User: How can a small helical binder cover a surface where greasy side chains lie among charged ones and loop backbone? The target is a DUF5678 domain-containing protein from a Candidatus Pacearchaeota archaeon.

Target sequence: MITNTLAIELKSFETDFIFFQNKKADLRQDFLNKFVAIKGGEVIAFGNSIEEVNKILEGKSIDPAKTVIEFVSEEEGIMVL

Starting binder, an 83-residue minibinder: SKYELFLYRLLIVAEGLKGEKVREKIIEIIEEALGSDDEDDIDEKLNEIIDILEEAYKSEYASKEEKAKYEIMIFNIKSFLNQ

Predicted complex (target, then binder):
């Protein structure tokens, strides 16, 4: 059973994940071909690599695992397996 | 438990994967890990997910966006395992 605290943290993570999906076009204007970290519905770090983003988050004392990290690409992703 | 929270976050990310076969396999492993009370077993299952993602990353048909998603997931799993 998920506790109320766990459920709140998961909902916050899910909300930030949905934020990225809804804001892709806007994010491309400023962050094309960059990794971004999203927390609380805001881009709080970005960089040319996951390592750069992680270093920024560490400098802010933010656990990267609690942020939504995504890559902003110019193409709509089409998965072919 | 730090394992439970991480696994649920990983599940949310995995449900957003577009490759049906990769998505279904990874979700299956995450759900097996959520049912385990053995941290060594969970670590092994997380390494299995890394292997699947690394193989998917090599696909000629995966988009740049999809490959980046695999890379991000691998990074997060490796970071969790090395805490």
């Amino acid at each position: 059973m998920i506790t109320n605290t766990l459920a709140i943290e998961l909902k916050s993570f899910e909300t930030d994940f949905i934020f990225f999906q809804n804001k892709k076009a806007d994010l491309r204007q400023d962050f094309l071909n960059k990794f971004v970290a999203i927390k609380g519905g805001e881009v709080i770090a970005f960089g040319n690599s996951i390592e750069e983003v992680n270093k920024i988050l560490e400098g802010k004392s933010i656990d990267p695992a609690k942020t939504v990290i995504e890559f902003v690409s110019e193409e709509e992703g089409i998965m072919v397996l | 438990s730090k394992y439970e929270l991480f696994l649920y976050r990983l599940l949310i990310v995995a449900e957003g994967l577009k490759g049906e076969k990769v998505r279904e396999k990874i979700i299956e492993i995450i759900e097996e890990a959520l049912g385990s009370d053995d941290e060594d077993d969970i670590d092994e299952k997380l390494n299995e997910i890394i292997d699947i993602l690394e193989e998917a990353y090599k696909s000629e048909y995966a988009s740049k966006e999809e490959k980046a998603k695999y890379e991000i997931m691998i990074f997060n799993i490796k970071s969790f395992l090395n805490q």

Reply: It has to bury nonpolar surface without leaving polar groups short of partners. At the start, binder helix 1 lies against target L6, E9, L10 and F13, while helix 4 meets target F35, I50, I69 and F71. Nothing here is measured: the structures are computed, and each effect is called from a model's assessment of the interface.

User: Is predicted binding enhanced by F75A, in helix 4?

Reply: No, it is essentially unaltered. Phenylalanine rests against target I50 and N54, whereas alanine only grazes I50. The ring apparently contributes little in this design, and F75 stays.

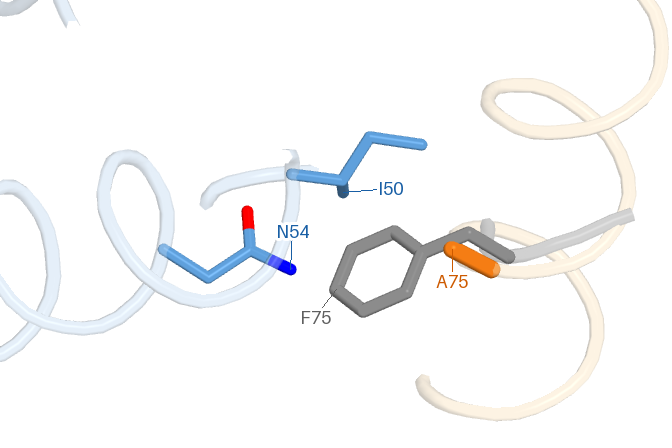
F75A beside target I50 and N54, with the old side chain gray, the new one orange and target residues blue. Dashes in these pictures mark polar contacts in a single prediction; only those that persist from model to model count as bonds in the text.

User: Does E71D, a turn earlier, weaken or strengthen the modelled grip?

Reply: Neither, the predicted grip is essentially unchanged. Aspartate keeps the charge but is a carbon shorter, and it nearly loses glutamate's contact with target I50. That contact seems dispensable, though E71 is retained.

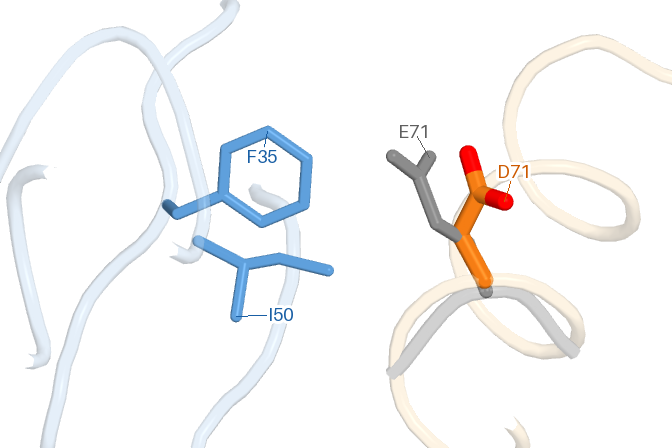
E71D with target F35 and I50.

User: Is complex formation predicted to be favored or disfavored by I12E, in helix 1?

Reply: Neither, it comes out about the same. Glutamate keeps isoleucine's contact with target F13 and adds F17, but brings a negative charge near target E14. The extra contact and the repulsion may cancel. I12 stays.

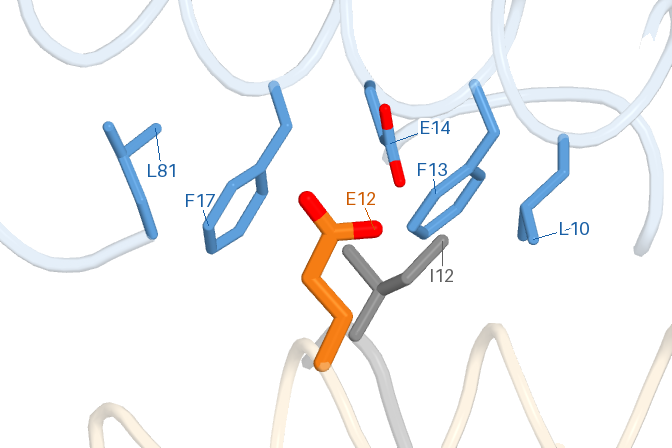
I12E among target L10, F13, E14, F17 and L81.

User: Is the K18E variant expected to bind more tightly than the best design so far?

Reply: No, predicted binding is essentially unchanged. This loop lysine leans on target M79, while glutamate finds no lasting partner. The position looks peripheral, and the starting design remains the reference.

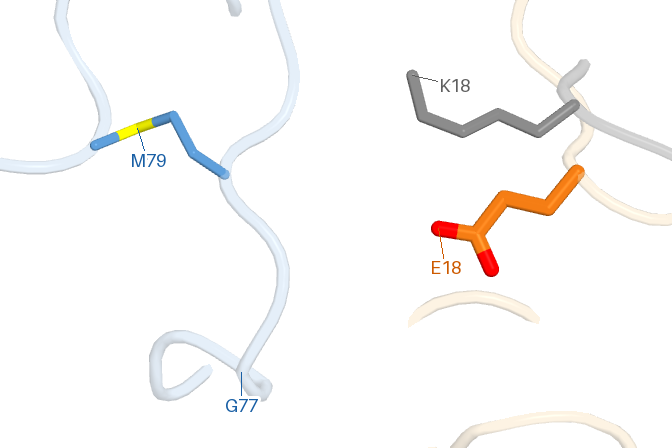
K18E near target G77 and M79.

User: Would R9M, in helix 1, make the modelled binder lose grip?

Reply: No, its predicted grip tightens greatly. Arginine forms a salt bridge with target E9, hydrogen bonds to the backbone of A65, and touches F13 and K66. Methionine gives up the polar bonds, keeps F13 and K66, and reaches L10. A flexible, uncharged chain probably suits this largely greasy spot better. Binder E4 also gains a hydrogen bond to the backbone of target M1, and binder E65 meets target S73. R9M is carried forward.

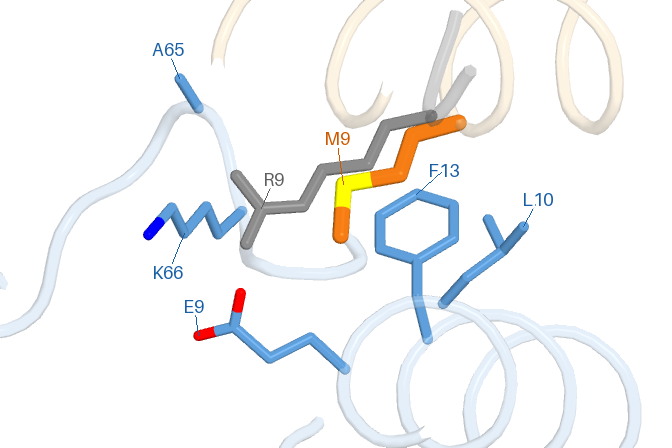
R9M among target E9, L10, F13, A65 and K66.

User: Would K2E be preferred over that design in the predictions?

Reply: Yes, it is predicted to bind better. Lysine, at the start of helix 1, has no persistent target contact, while glutamate forms a salt bridge with target K66. That attraction seems to outweigh the nearby negative charge of target E9. K2E joins R9M.

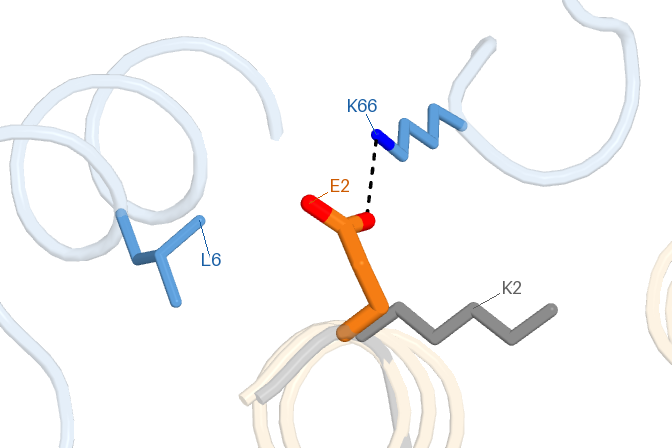
K2E with target L6 and K66.

User: Is predicted binding enhanced by E71R?

Reply: No, it is diminished. Both side chains touch target I50, and arginine removes a like-charge pairing with target E51, which might seem helpful. However, binder A68 loses target F35, and binder F75 loses P64 and I69. The bulkier residue may shift how helix 4 sits. E71 stays.

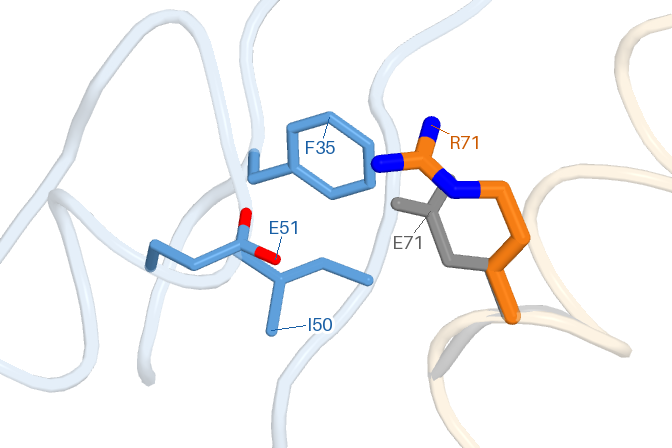
E71R with target F35, I50 and E51.

User: Does E4S, in helix 1, weaken or strengthen the modelled grip?

Reply: Neither, it is predicted to hold about as well. Glutamate lies against target M1 and hydrogen bonds to its backbone, while serine merely brushes M1 and I2. That bond is therefore unlikely to explain much of the gain from R9M. E4 is retained.

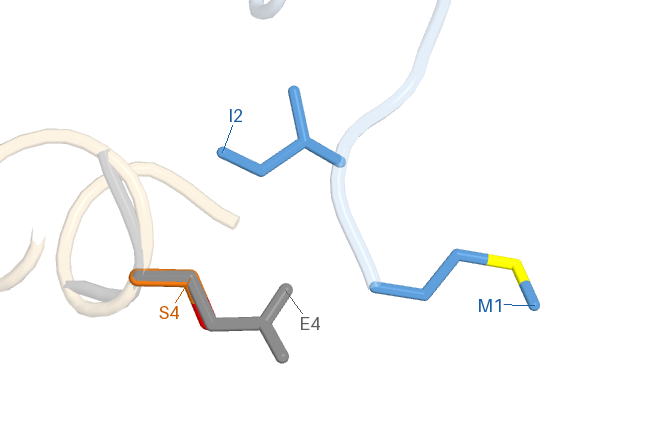
E4S beside target M1 and I2.

User: Is complex formation predicted to be favored or disfavored by M9I?

Reply: Strongly disfavored in the model. Methionine spans target L10, F13 and K66, but isoleucine keeps only F13, and binder E4 comes away from target M1. Isoleucine is shorter and branches near the backbone, so it probably lacks the reach. Being nonpolar is not enough, and M9 stays.

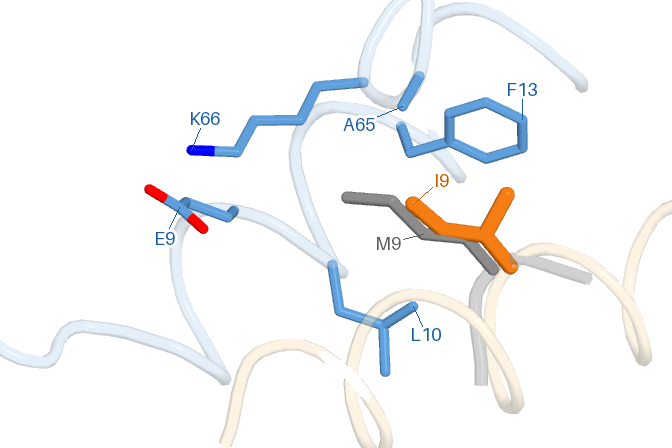
M9I among target E9, L10, F13, A65 and K66.

User: Is the M9N variant expected to bind more tightly than the best design so far?

Reply: No, predicted binding is far weaker. Asparagine also holds only target F13, giving up L10 and K66, and binder E4 again loses target M1. Similar losses from a polar and a nonpolar residue suggest that length and shape matter here. Methionine is kept.

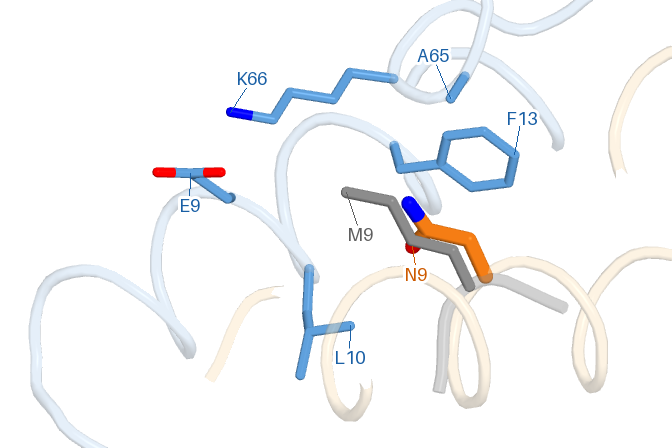
M9N among target E9, L10, F13, A65 and K66.

User: Would N76Q, in helix 4, make the modelled binder lose grip?

Reply: No, its predicted grip tightens. Asparagine only skims target P64, A65 and I69. Glutamine hydrogen bonds to the backbone of P64 and T67 and settles against A65. Its extra carbon apparently brings the amide within reach of the loop. N76Q is carried forward with K2E and R9M.

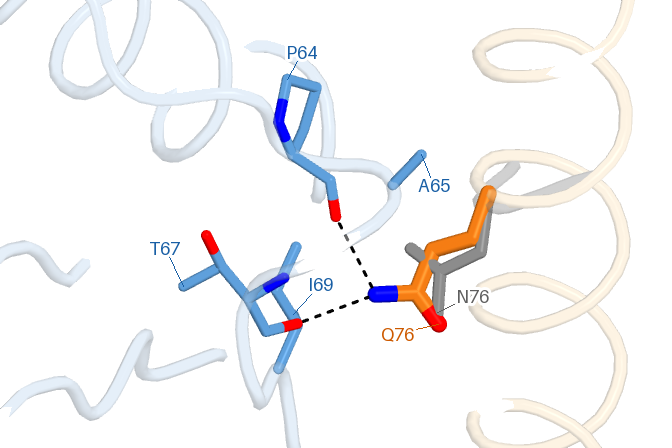
N76Q with target P64, A65, T67 and I69.

User: Would the neighboring mutation F75L be preferred over that design in the predictions?

Reply: No, neither is predicted to bind better. Leucine covers target I50, N54 and P64 just as phenylalanine does, although binder E71 slips off I50. As with alanine earlier, the aromatic ring seems optional. F75 stays.

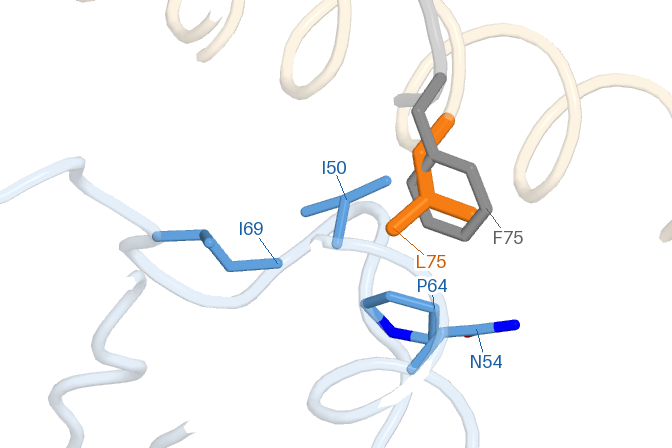
F75L with target I50, N54, P64 and I69.

User: Is predicted binding enhanced by M9K?

Reply: No, it is diminished. Lysine forms a salt bridge with target E9, hydrogen bonds to the backbone of K66 and keeps F13, but loses methionine's contact with L10. It has the length, yet, as with arginine, its polar bonds probably fail to repay placing a charge in greasy surroundings. M9 remains.

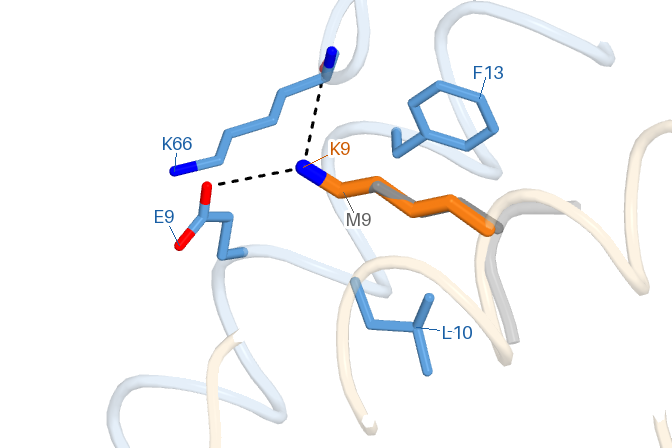
M9K among target E9, L10, F13 and K66.

User: Does F6N, in helix 1, weaken or strengthen the modelled grip?

Reply: It weakens the predicted grip. Phenylalanine covers target A65, and asparagine trades that for a hydrogen bond to K66. Binder K69 also gains a salt bridge with target E70. These polar gains apparently do not replace the nonpolar cover, so F6 is kept.

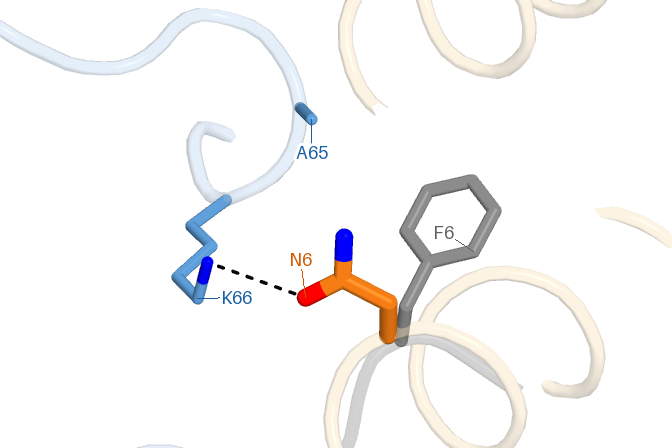
F6N beside target A65 and K66.

User: Is complex formation predicted to be favored or disfavored by E71A?

Reply: Neither, it is essentially unaffected in the model. Alanine retains little of glutamate's contact with target I50, while binder E65 gains a hydrogen bond to target S73. The charge at binder position 71 appears unnecessary, but the mutation is not adopted.

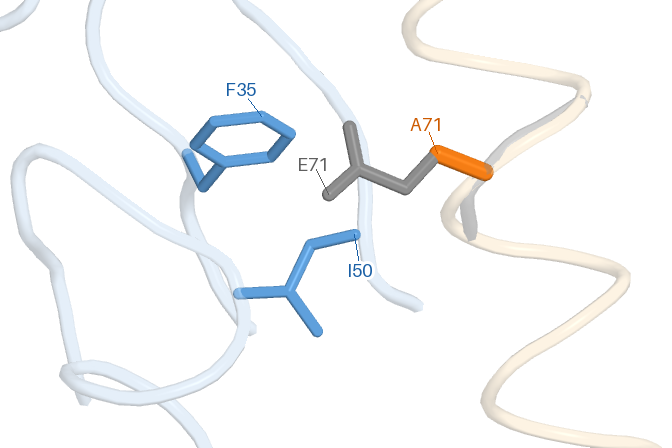
E71A with target F35 and I50.

User: Is the Y8R variant expected to bind more tightly than the best design so far?

Reply: No, predicted binding is essentially unchanged. This helix 1 tyrosine touches target I2 and L10, and arginine keeps only L10, perhaps through the carbon stretch of its side chain. The I2 contact seems to matter little. Y8 stays.

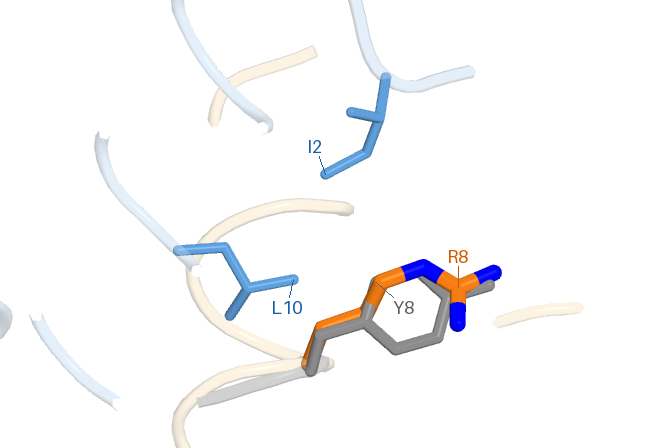
Y8R with target I2 and L10.

User: Would E71S make the modelled binder lose grip?

Reply: No, its predicted grip stays about the same. Serine draws back from target I50, as aspartate and alanine do, without apparent cost. Of the residues tried here, only the large, positive arginine is penalized. E71 is retained.

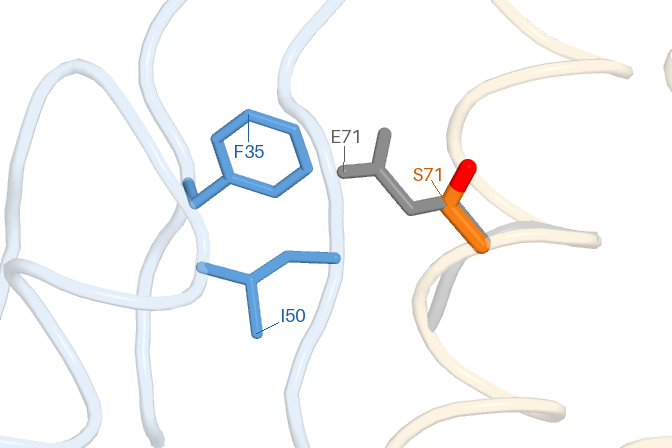
E71S with target F35 and I50.

User: Which design is best overall?

Reply: The one carrying K2E, R9M and N76Q. It is predicted to bind far better than the start, with a confidently modelled interface.

Final sequence: SEYELFLYMLLIVAEGLKGEKVREKIIEIIEEALGSDDEDDIDEKLNEIIDILEEAYKSEYASKEEKAKYEIMIFQIKSFLNQ

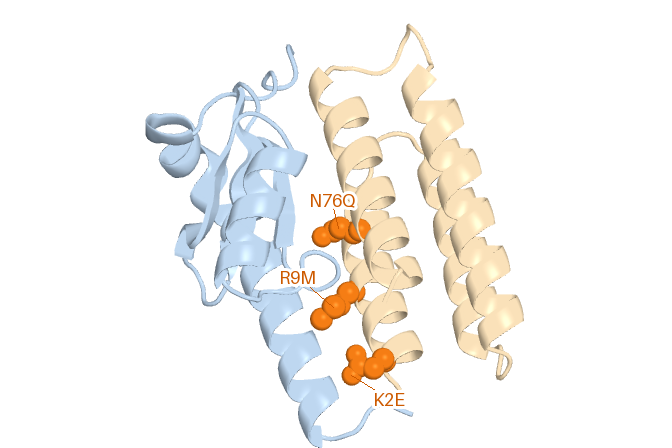
The whole final complex, with the target pale blue, the binder pale orange and the side chains that differ from the start as orange spheres.

User: What does this target want from a binder?

Reply: Above all, the predictions favor a long, flexible, uncharged side chain at binder position 9, where methionine spans target L10, F13 and K66. They also favor glutamate at 2 to pair with target K66, phenylalanine at 6 to cover A65, and glutamine at 76 to reach the backbone of P64 and T67. Binder L5, V13, A68 and I72 supply further nonpolar contact, though no mutation tests them.

Binder positions 4, 8, 12, 18 and 75 tolerate the replacements tried, and 71 accepts smaller residues. The predictions argue against shorter or positively charged residues at 9, asparagine at 6 and arginine at 71. At positions 6 and 9, they favor keeping well-fitted nonpolar contact over trading it for a hydrogen bond or salt bridge.